Mutating a minibinder against Staphylococcus regulatory protein MsaA

Target sequence: NIVEKYQYKDFDDMFKHYQQLINQCKVQFDNYVTGKYNIYEFYNNCDMNYCEDCEEDLQIFYSFIVLQNNEVYYKLPIID

Starting binder sequence: GNFRIKSISEFPFPNPDTKSDPKTILRLMKKILKEAKKKGEDEDAEILLIILENLYYFYKKKKKKR

Backbone model:
């Protein structure tokens, strides 16, 4: 499910809130991984749905995506 | 620039420790993207592609360590 959450005029306001969202999720979720673009994928142990096509339980992930001018923003800094 | 943050929730994908082979994972990724394109939501399809690439990148990285 993809839901529009927040809109910002500049990067600094956006990133301040983005950092808050990521830091909150780091506490709320059991695990997270980051990939190629420093985008966080959060998940809880045992939070899974069975996939009949895959014949496997699939992990349930949560993430946030930043867009600039309606295009995905790929230059996110690392959040410590 | 105009910035927006979108929240993606309840997104199913193979666990990083999955035993599924790469072909099975790529087939699932293609299915997810096909379904997004059928809805005619180009922005959502781009978002899903990035999430899938991100998760697949981590899967490949973990396989190389083992």
């Amino acid at each position: 499910n993809i839901v529009e959450k927040y809109q910002y005029k500049d990067f600094d306001d956006m990133f301040k809130h983005y950092q808050q969202l990521i830091n909150q999720c780091k506490v709320q979720f059991d695990n997270y991984v980051t990939g190629k673009y420093n985008i966080y994928e959060f998940y809880n142990n045992c939070d899974m749905n069975y996939c009949e096509d895959c014949e496997e339980d699939l992990q349930i992930f949560y993430s946030f995506i930043v867009l600039q001018n309606n295009e995905v923003y790929y230059k996110l800094p690392i959040i410590d | 620039g105009n910035f927006r943050i979108k929240s993606i929730s309840e997104f199913p994908f193979p666990n990083p420790d999955t035993k599924s082979d790469p072909k099975t994972i790529l087939r699932l990724m293609k299915k997810i993207l096909k379904e997004a394109k059928k809805k005619g939501e180009d922005e959502d399809a781009e978002i899903l592609l990035i999430i899938l690439e991100n998760l697949y990148y981590f899967y490949k990285k973990k396989k190389k360590k083992r």

All structures and binding outcomes described here are computational predictions, not measurements.

Variant 1 is K6H + P12Y. In the binder's strand, Lys6 lies against target Ile2, Glu4 and Leu67, and Pro12 against target Leu58. After these mutations, the binder is predicted to hold the target more loosely than the parent sequence does. His6 trades target Glu4 for Lys5, Tyr12 reaches target Asn49 and Ile60, and binder Arg4 loses its salt bridge to Glu4. Weaker charge pairing may outweigh the added surface. The starting design remains the parent.

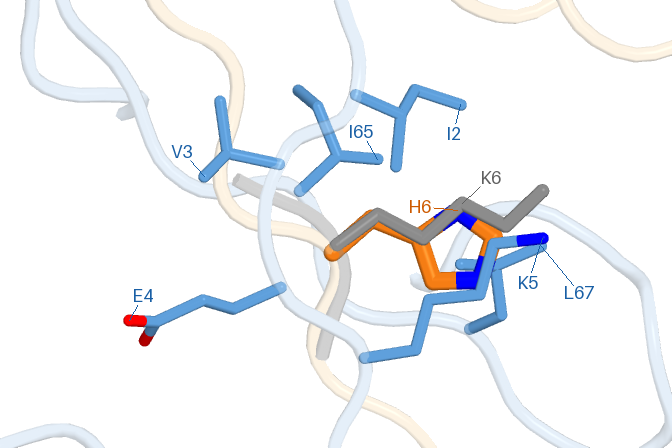
K6H with target Ile2, Glu4, Lys5 and Leu67, showing the old side chain in gray, the new one in orange and target residues in blue. Each close-up shows one of several predicted models, with close polar atoms joined by dashes; only those that persist from model to model count as bonds in the text.

Variant 2 is S7M + F58M. Binder Ser7 sits by target Lys5 and Phe64, while Phe58, in the second helix, touches target Val33. The computed outcome for target engagement is essentially no change. Both methionines keep the same partners and find no others, which may explain the tie. Neither is kept.

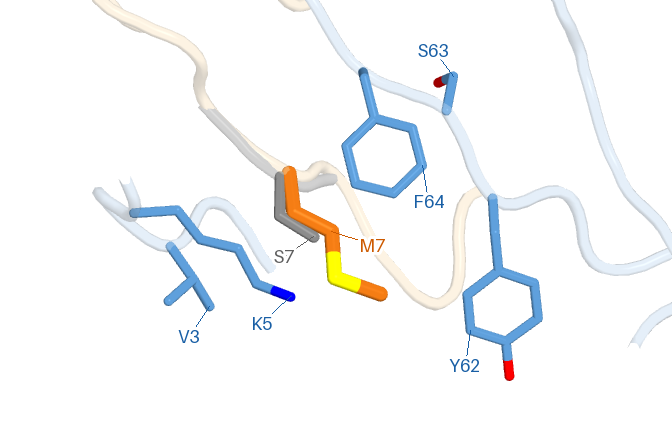
S7M with target Val3, Lys5 and Phe64.

Variant 3 is P14Y + T18R, both in a binder loop. Pro14 rests on target Leu58, and Thr18 only grazes target Glu56. Calculations indicate that the pair is about neutral toward complex formation. Tyr14 extends to target Cys54 and Glu56, while Arg18 just brushes target Met48 and Asp57. These loop contacts seem to add little, and the parent stands.

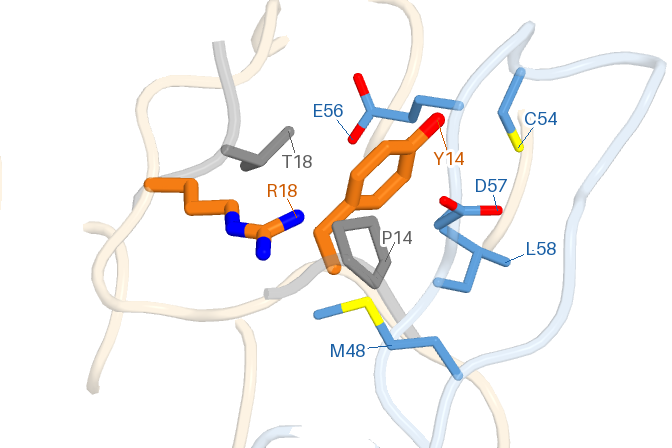
P14Y + T18R with target Met48, Cys54, Glu56, Asp57 and Leu58.

Variant 4 is I8F + Y57D. Binder Ile8 meets target Ile2, Ser63, Phe64 and Ile65, and binder Tyr57 covers target Gly35 and Lys36. With this pair, predicted binding is largely unaffected. Phe8 retains Ile2, Ile65 and the backbone hydrogen bond to Ser63, whereas Asp57 has no lasting partner. Tyr57 may be dispensable, unless Phe8 offsets its loss. The parent is unchanged.

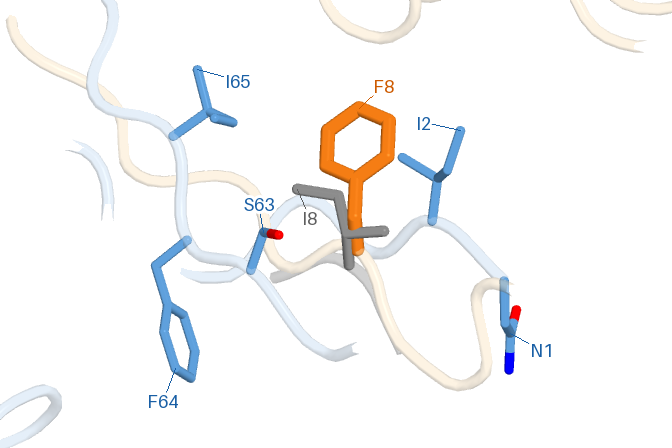
I8F with target Ile2, Ser63 and Ile65.

Variant 5 is F3Y + S7Y. Binder Phe3 nestles among target Asp10, Phe11, Met14, Gln68 and Tyr73, and Ser7 adjoins target Lys5 and Phe64. The modelled grip on the target tightens. Tyr3 gives up Tyr73 but hydrogen-bonds to Gln68, and Tyr7 reaches target Tyr62, which methionine did not. A polar tip on one ring and added aromatic packing from the other could both help, though their shares are unknown. This becomes the parent sequence.

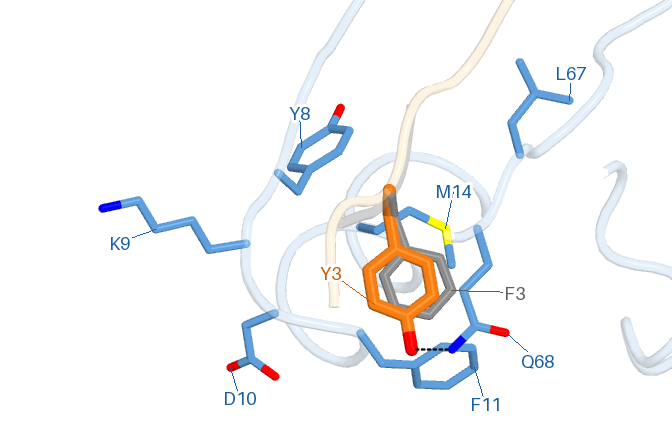
F3Y with target Asp10, Phe11, Met14 and Gln68.

Variant 6 is I5T + K6L. Binder Ile5 fills a hydrophobic pocket of target Tyr6, Tyr8, Met14, Tyr18, Leu21 and Phe64. Binder Lys6 touches target Ile2 and Leu67 and forms a salt bridge with Glu4. The predicted affinity trails that of the parent. The pose shifts: Leu6 takes over part of the pocket, Thr5 pairs with the Leu67 backbone, and binder Tyr3 switches from target Tyr8 to Asn69. The strand apparently slips by a residue, perhaps because leucine suits the pocket better than small, polar threonine. Both mutations are dropped.

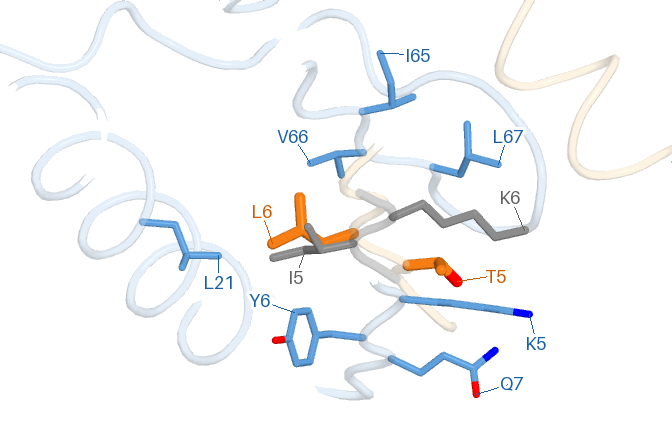
I5T + K6L with target Lys5, Tyr6, Gln7 and Leu67.

Variant 7 is I8D + N54M. Binder Ile8 contacts target Ser63 and Ile65. Binder Asn54 hydrogen-bonds to target Glu41 and to the backbone of Gly35, Lys36 and Ile39. After these mutations, the binder is expected to hold on about as tightly as the parent. Asp8 hydrogen-bonds to the target Asn1 backbone and touches Ile2, while Met54 keeps only a contact with Ile39. The contacts do not explain why losing the Asn54 network costs so little. The parent stays.

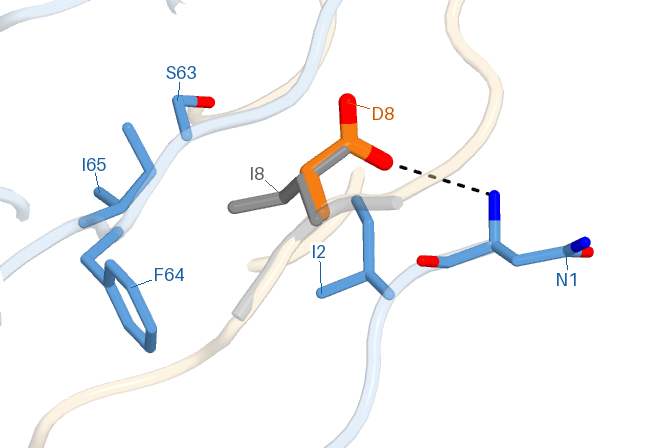
I8D with target Asn1, Ile2 and Ser63.

Variant 8 is I8G + D44R. Binder Ile8 leans on target Ser63 and Ile65, and Asp44, in the second helix, on target Ile2. The predicted outcome for engagement is a loss. Gly8 keeps only its backbone bond to Ser63, Arg44 scarcely reaches Ile2, and binder Glu10 leaves target Ile60 and Tyr62. Since phenylalanine and aspartate were tolerated at position 8, glycine's flexibility and missing side chain may be at fault, though Arg44 could contribute. Neither is retained.

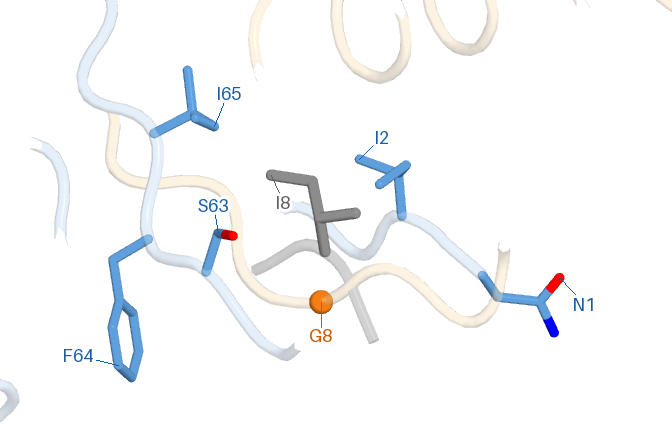
I8G with target Ile2, Ser63 and Ile65.

Variant 9 is R4Y + T24F. Binder Arg4 forms a salt bridge with target Glu4, hydrogen-bonds to Asn70 and lies along Gln7 and Leu67. Thr24, in the first helix, hydrogen-bonds to target Glu56 and touches Cys54 and Leu58. Calculations indicate that the pair disfavors complex formation. Tyr4 gains a hydrogen bond to Gln7 but loses Glu4 and Asn70, and Phe24 touches only Cys54. Giving up polar contacts at both sites is a plausible cause. The parent is kept.

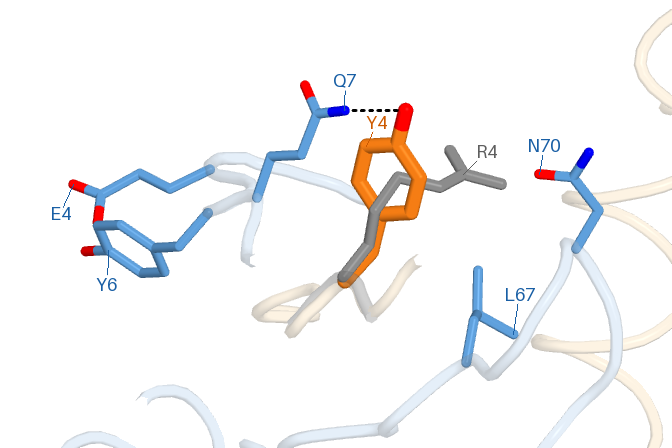
R4Y with target Glu4, Gln7, Leu67 and Asn70.

Variant 10 is R4L + I5M. It replaces binder Arg4, the partner of target Glu4 and Asn70, and the pocket residue Ile5. Predicted binding suffers. Leu4 retains just the backbone bond to target Leu67. Met5 stays in the pocket, gaining target Val66 but losing Met14 and a backbone bond to Lys5. Flexible methionine may fit less well than strand-favoring isoleucine, but its effect cannot be separated from that of Leu4. The parent carries on.

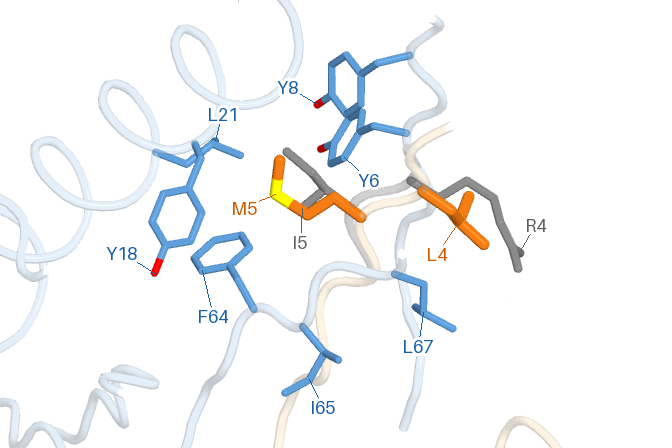
R4L + I5M with target Tyr6, Tyr8, Tyr18, Leu21, Phe64 and Leu67.

Variant 11 is R4V + I51Q. Binder Arg4 again starts with its links to target Glu4 and Asn70, and Ile51, in the second helix, touches target Ile65. The modelled grip stays about as it was. Val4 rests against target Lys5 and Leu67, and Gln51 hydrogen-bonds to target Glu41 beside Ser63. Arginine's polar contacts are thus not indispensable, perhaps because valine suits a strand or Gln51 compensates. The parent does not change.

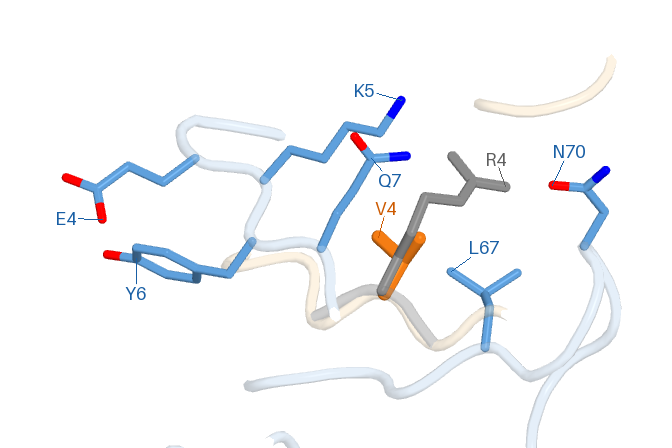
R4V with target Glu4, Lys5, Leu67 and Asn70.

Variant 12 is P12A + F58E. Binder Pro12 touches target Leu58, and binder Phe58 touches target Val33. The predicted affinity far exceeds that of the parent. Ala12 keeps Leu58, while Glu58 keeps Val33 and adds a hydrogen bond to the target Gly35 backbone. Binder Asn54 also gains a bond to the target Thr34 backbone. Glutamate may anchor this target loop as methionine could not, and alanine may relax the strand without tyrosine's bulk. Neither is tested alone, and both enter the parent sequence.

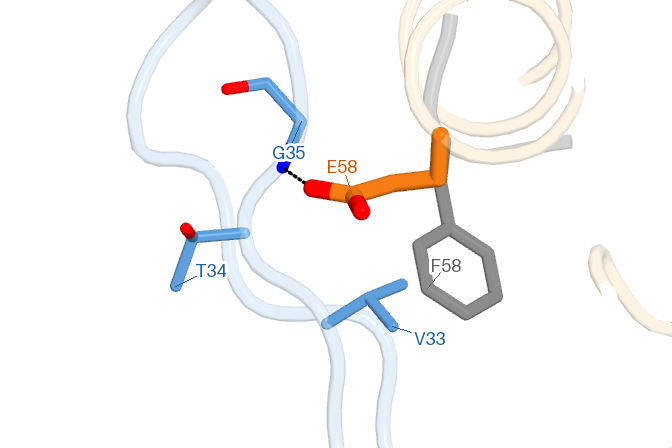
F58E with target Val33, Thr34 and Gly35.

Variant 13 is S9V + E41Q. Binder Ser9 touches target Tyr62 and bonds to the Asn1 backbone through both its own backbone and its hydroxyl. Binder Glu41, in a loop, has no persistent target partner. After these mutations, the binder is predicted to hold on far more loosely than the parent. Val9 keeps the backbone pairing but cannot make the hydroxyl's bond, and Gln41 still has no partner. That points tentatively to Val9. Both are discarded.

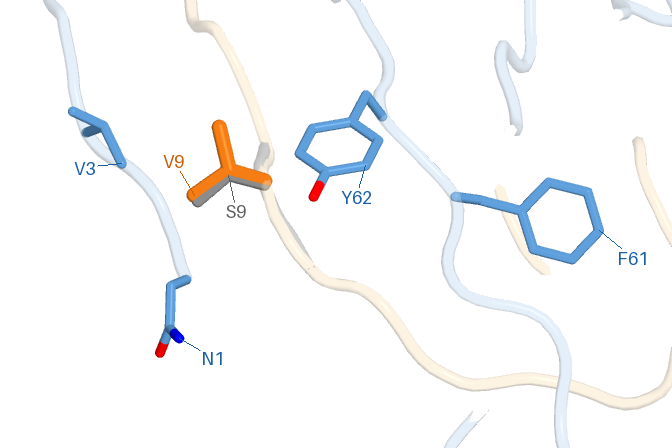
S9V with target Asn1 and Tyr62.

Variant 14 is R4I + I47A. In the current parent, binder Arg4 touches target Gln7 and hydrogen-bonds to Asn70, with the like charge of target Lys5 nearby. Binder Ile47 meets target Ile65. The computed outcome for engagement is a large loss. Ile4 keeps Gln7 but loses Asn70, and Ala47 still touches Ile65. The Asn70 bond was also absent in the neutral variant 11, so thinner hydrophobic packing by Ala47 may matter, although the contacts leave this unsettled. The parent holds.

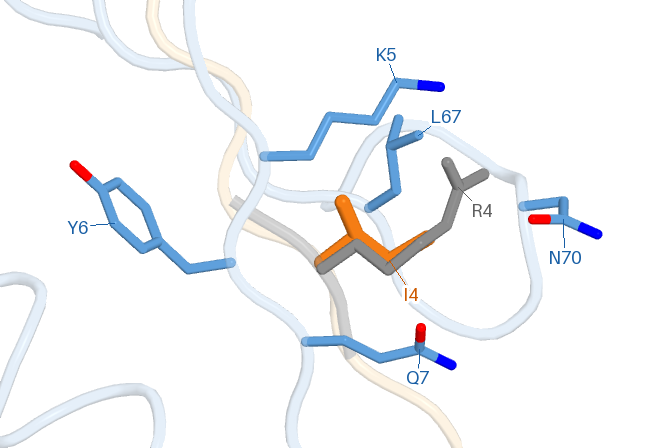
R4I with target Lys5, Gln7, Leu67 and Asn70.

Variant 15 is S9V + K31R. Binder Ser9 hydrogen-bonds to target Asn1, and Lys31, in the first helix, only skims target Asp53. Calculations indicate that the pair strongly disfavors complex formation. Arg31 forms a salt bridge with Asp53, and Val9 contacts target Asn1, Val3 and Tyr62, again without a side-chain hydrogen bond. A second large drop with a different companion mutation suggests that Ser9 matters. Neither mutation is adopted.

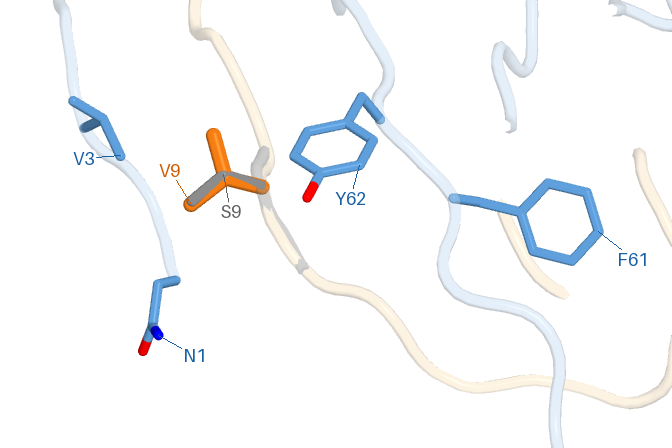
S9V with target Asn1, Val3 and Tyr62.

Variant 16 is K6M + I8E. Binder Lys6 lies against target Ile2, Lys5 and Leu67, and binder Ile8 against target Ser63 and Ile65. Predicted binding suffers greatly. Met6 exchanges Lys5 for Glu4, and Glu8 leaves Ile65 for target Asn1 and Ile2. Aspartate behaved similarly in a neutral variant, while every variant replacing Lys6 fares worse, so suspicion falls on Met6. The contacts offer no clear mechanism, and the parent is retained.

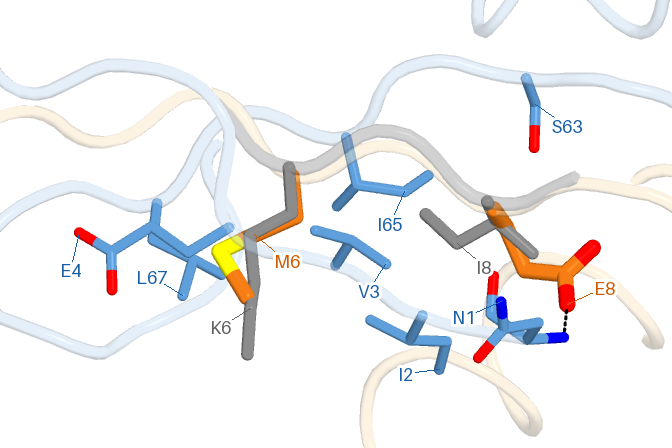
K6M + I8E with target Asn1, Ile2, Glu4, Ser63 and Leu67.

The best design is variant 12, which carries F3Y + S7Y + P12A + F58E. It is predicted to bind far better than the starting design, with a confidently modelled interface.

Final binder sequence: GNYRIKYISEFAFPNPDTKSDPKTILRLMKKILKEAKKKGEDEDAEILLIILENLYYEYKKKKKKR

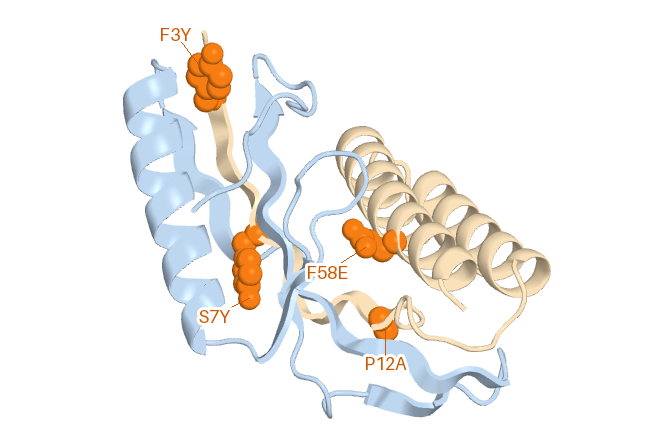
The final complex, with the target in pale blue, the binder in pale orange and side chains that differ from the start as orange spheres.

The predictions favor a binder strand that pairs its backbone with the target's Asn1 to Tyr8 stretch on one side and Gln59 to Asn69 on the other. Along that strand they favor isoleucine at position 5 for the hydrophobic pocket, tyrosines at 3 and 7 against target Gln68 and Tyr62, lysine at 6, serine at 9 to bond with target Asn1, and a small alanine at 12. On the second helix, they favor glutamate at 58 for the target Gly35 backbone and isoleucine at 47 against target Ile65. Arginine is the safest choice at binder position 4, although valine is tolerated alongside Gln51.

Because mutations come in pairs, these preferences are inferences. The strongest warning is against valine at binder position 9. The predictions also discourage replacing Ile5 or Lys6, putting glycine or glutamate at 8, and shrinking Ile47.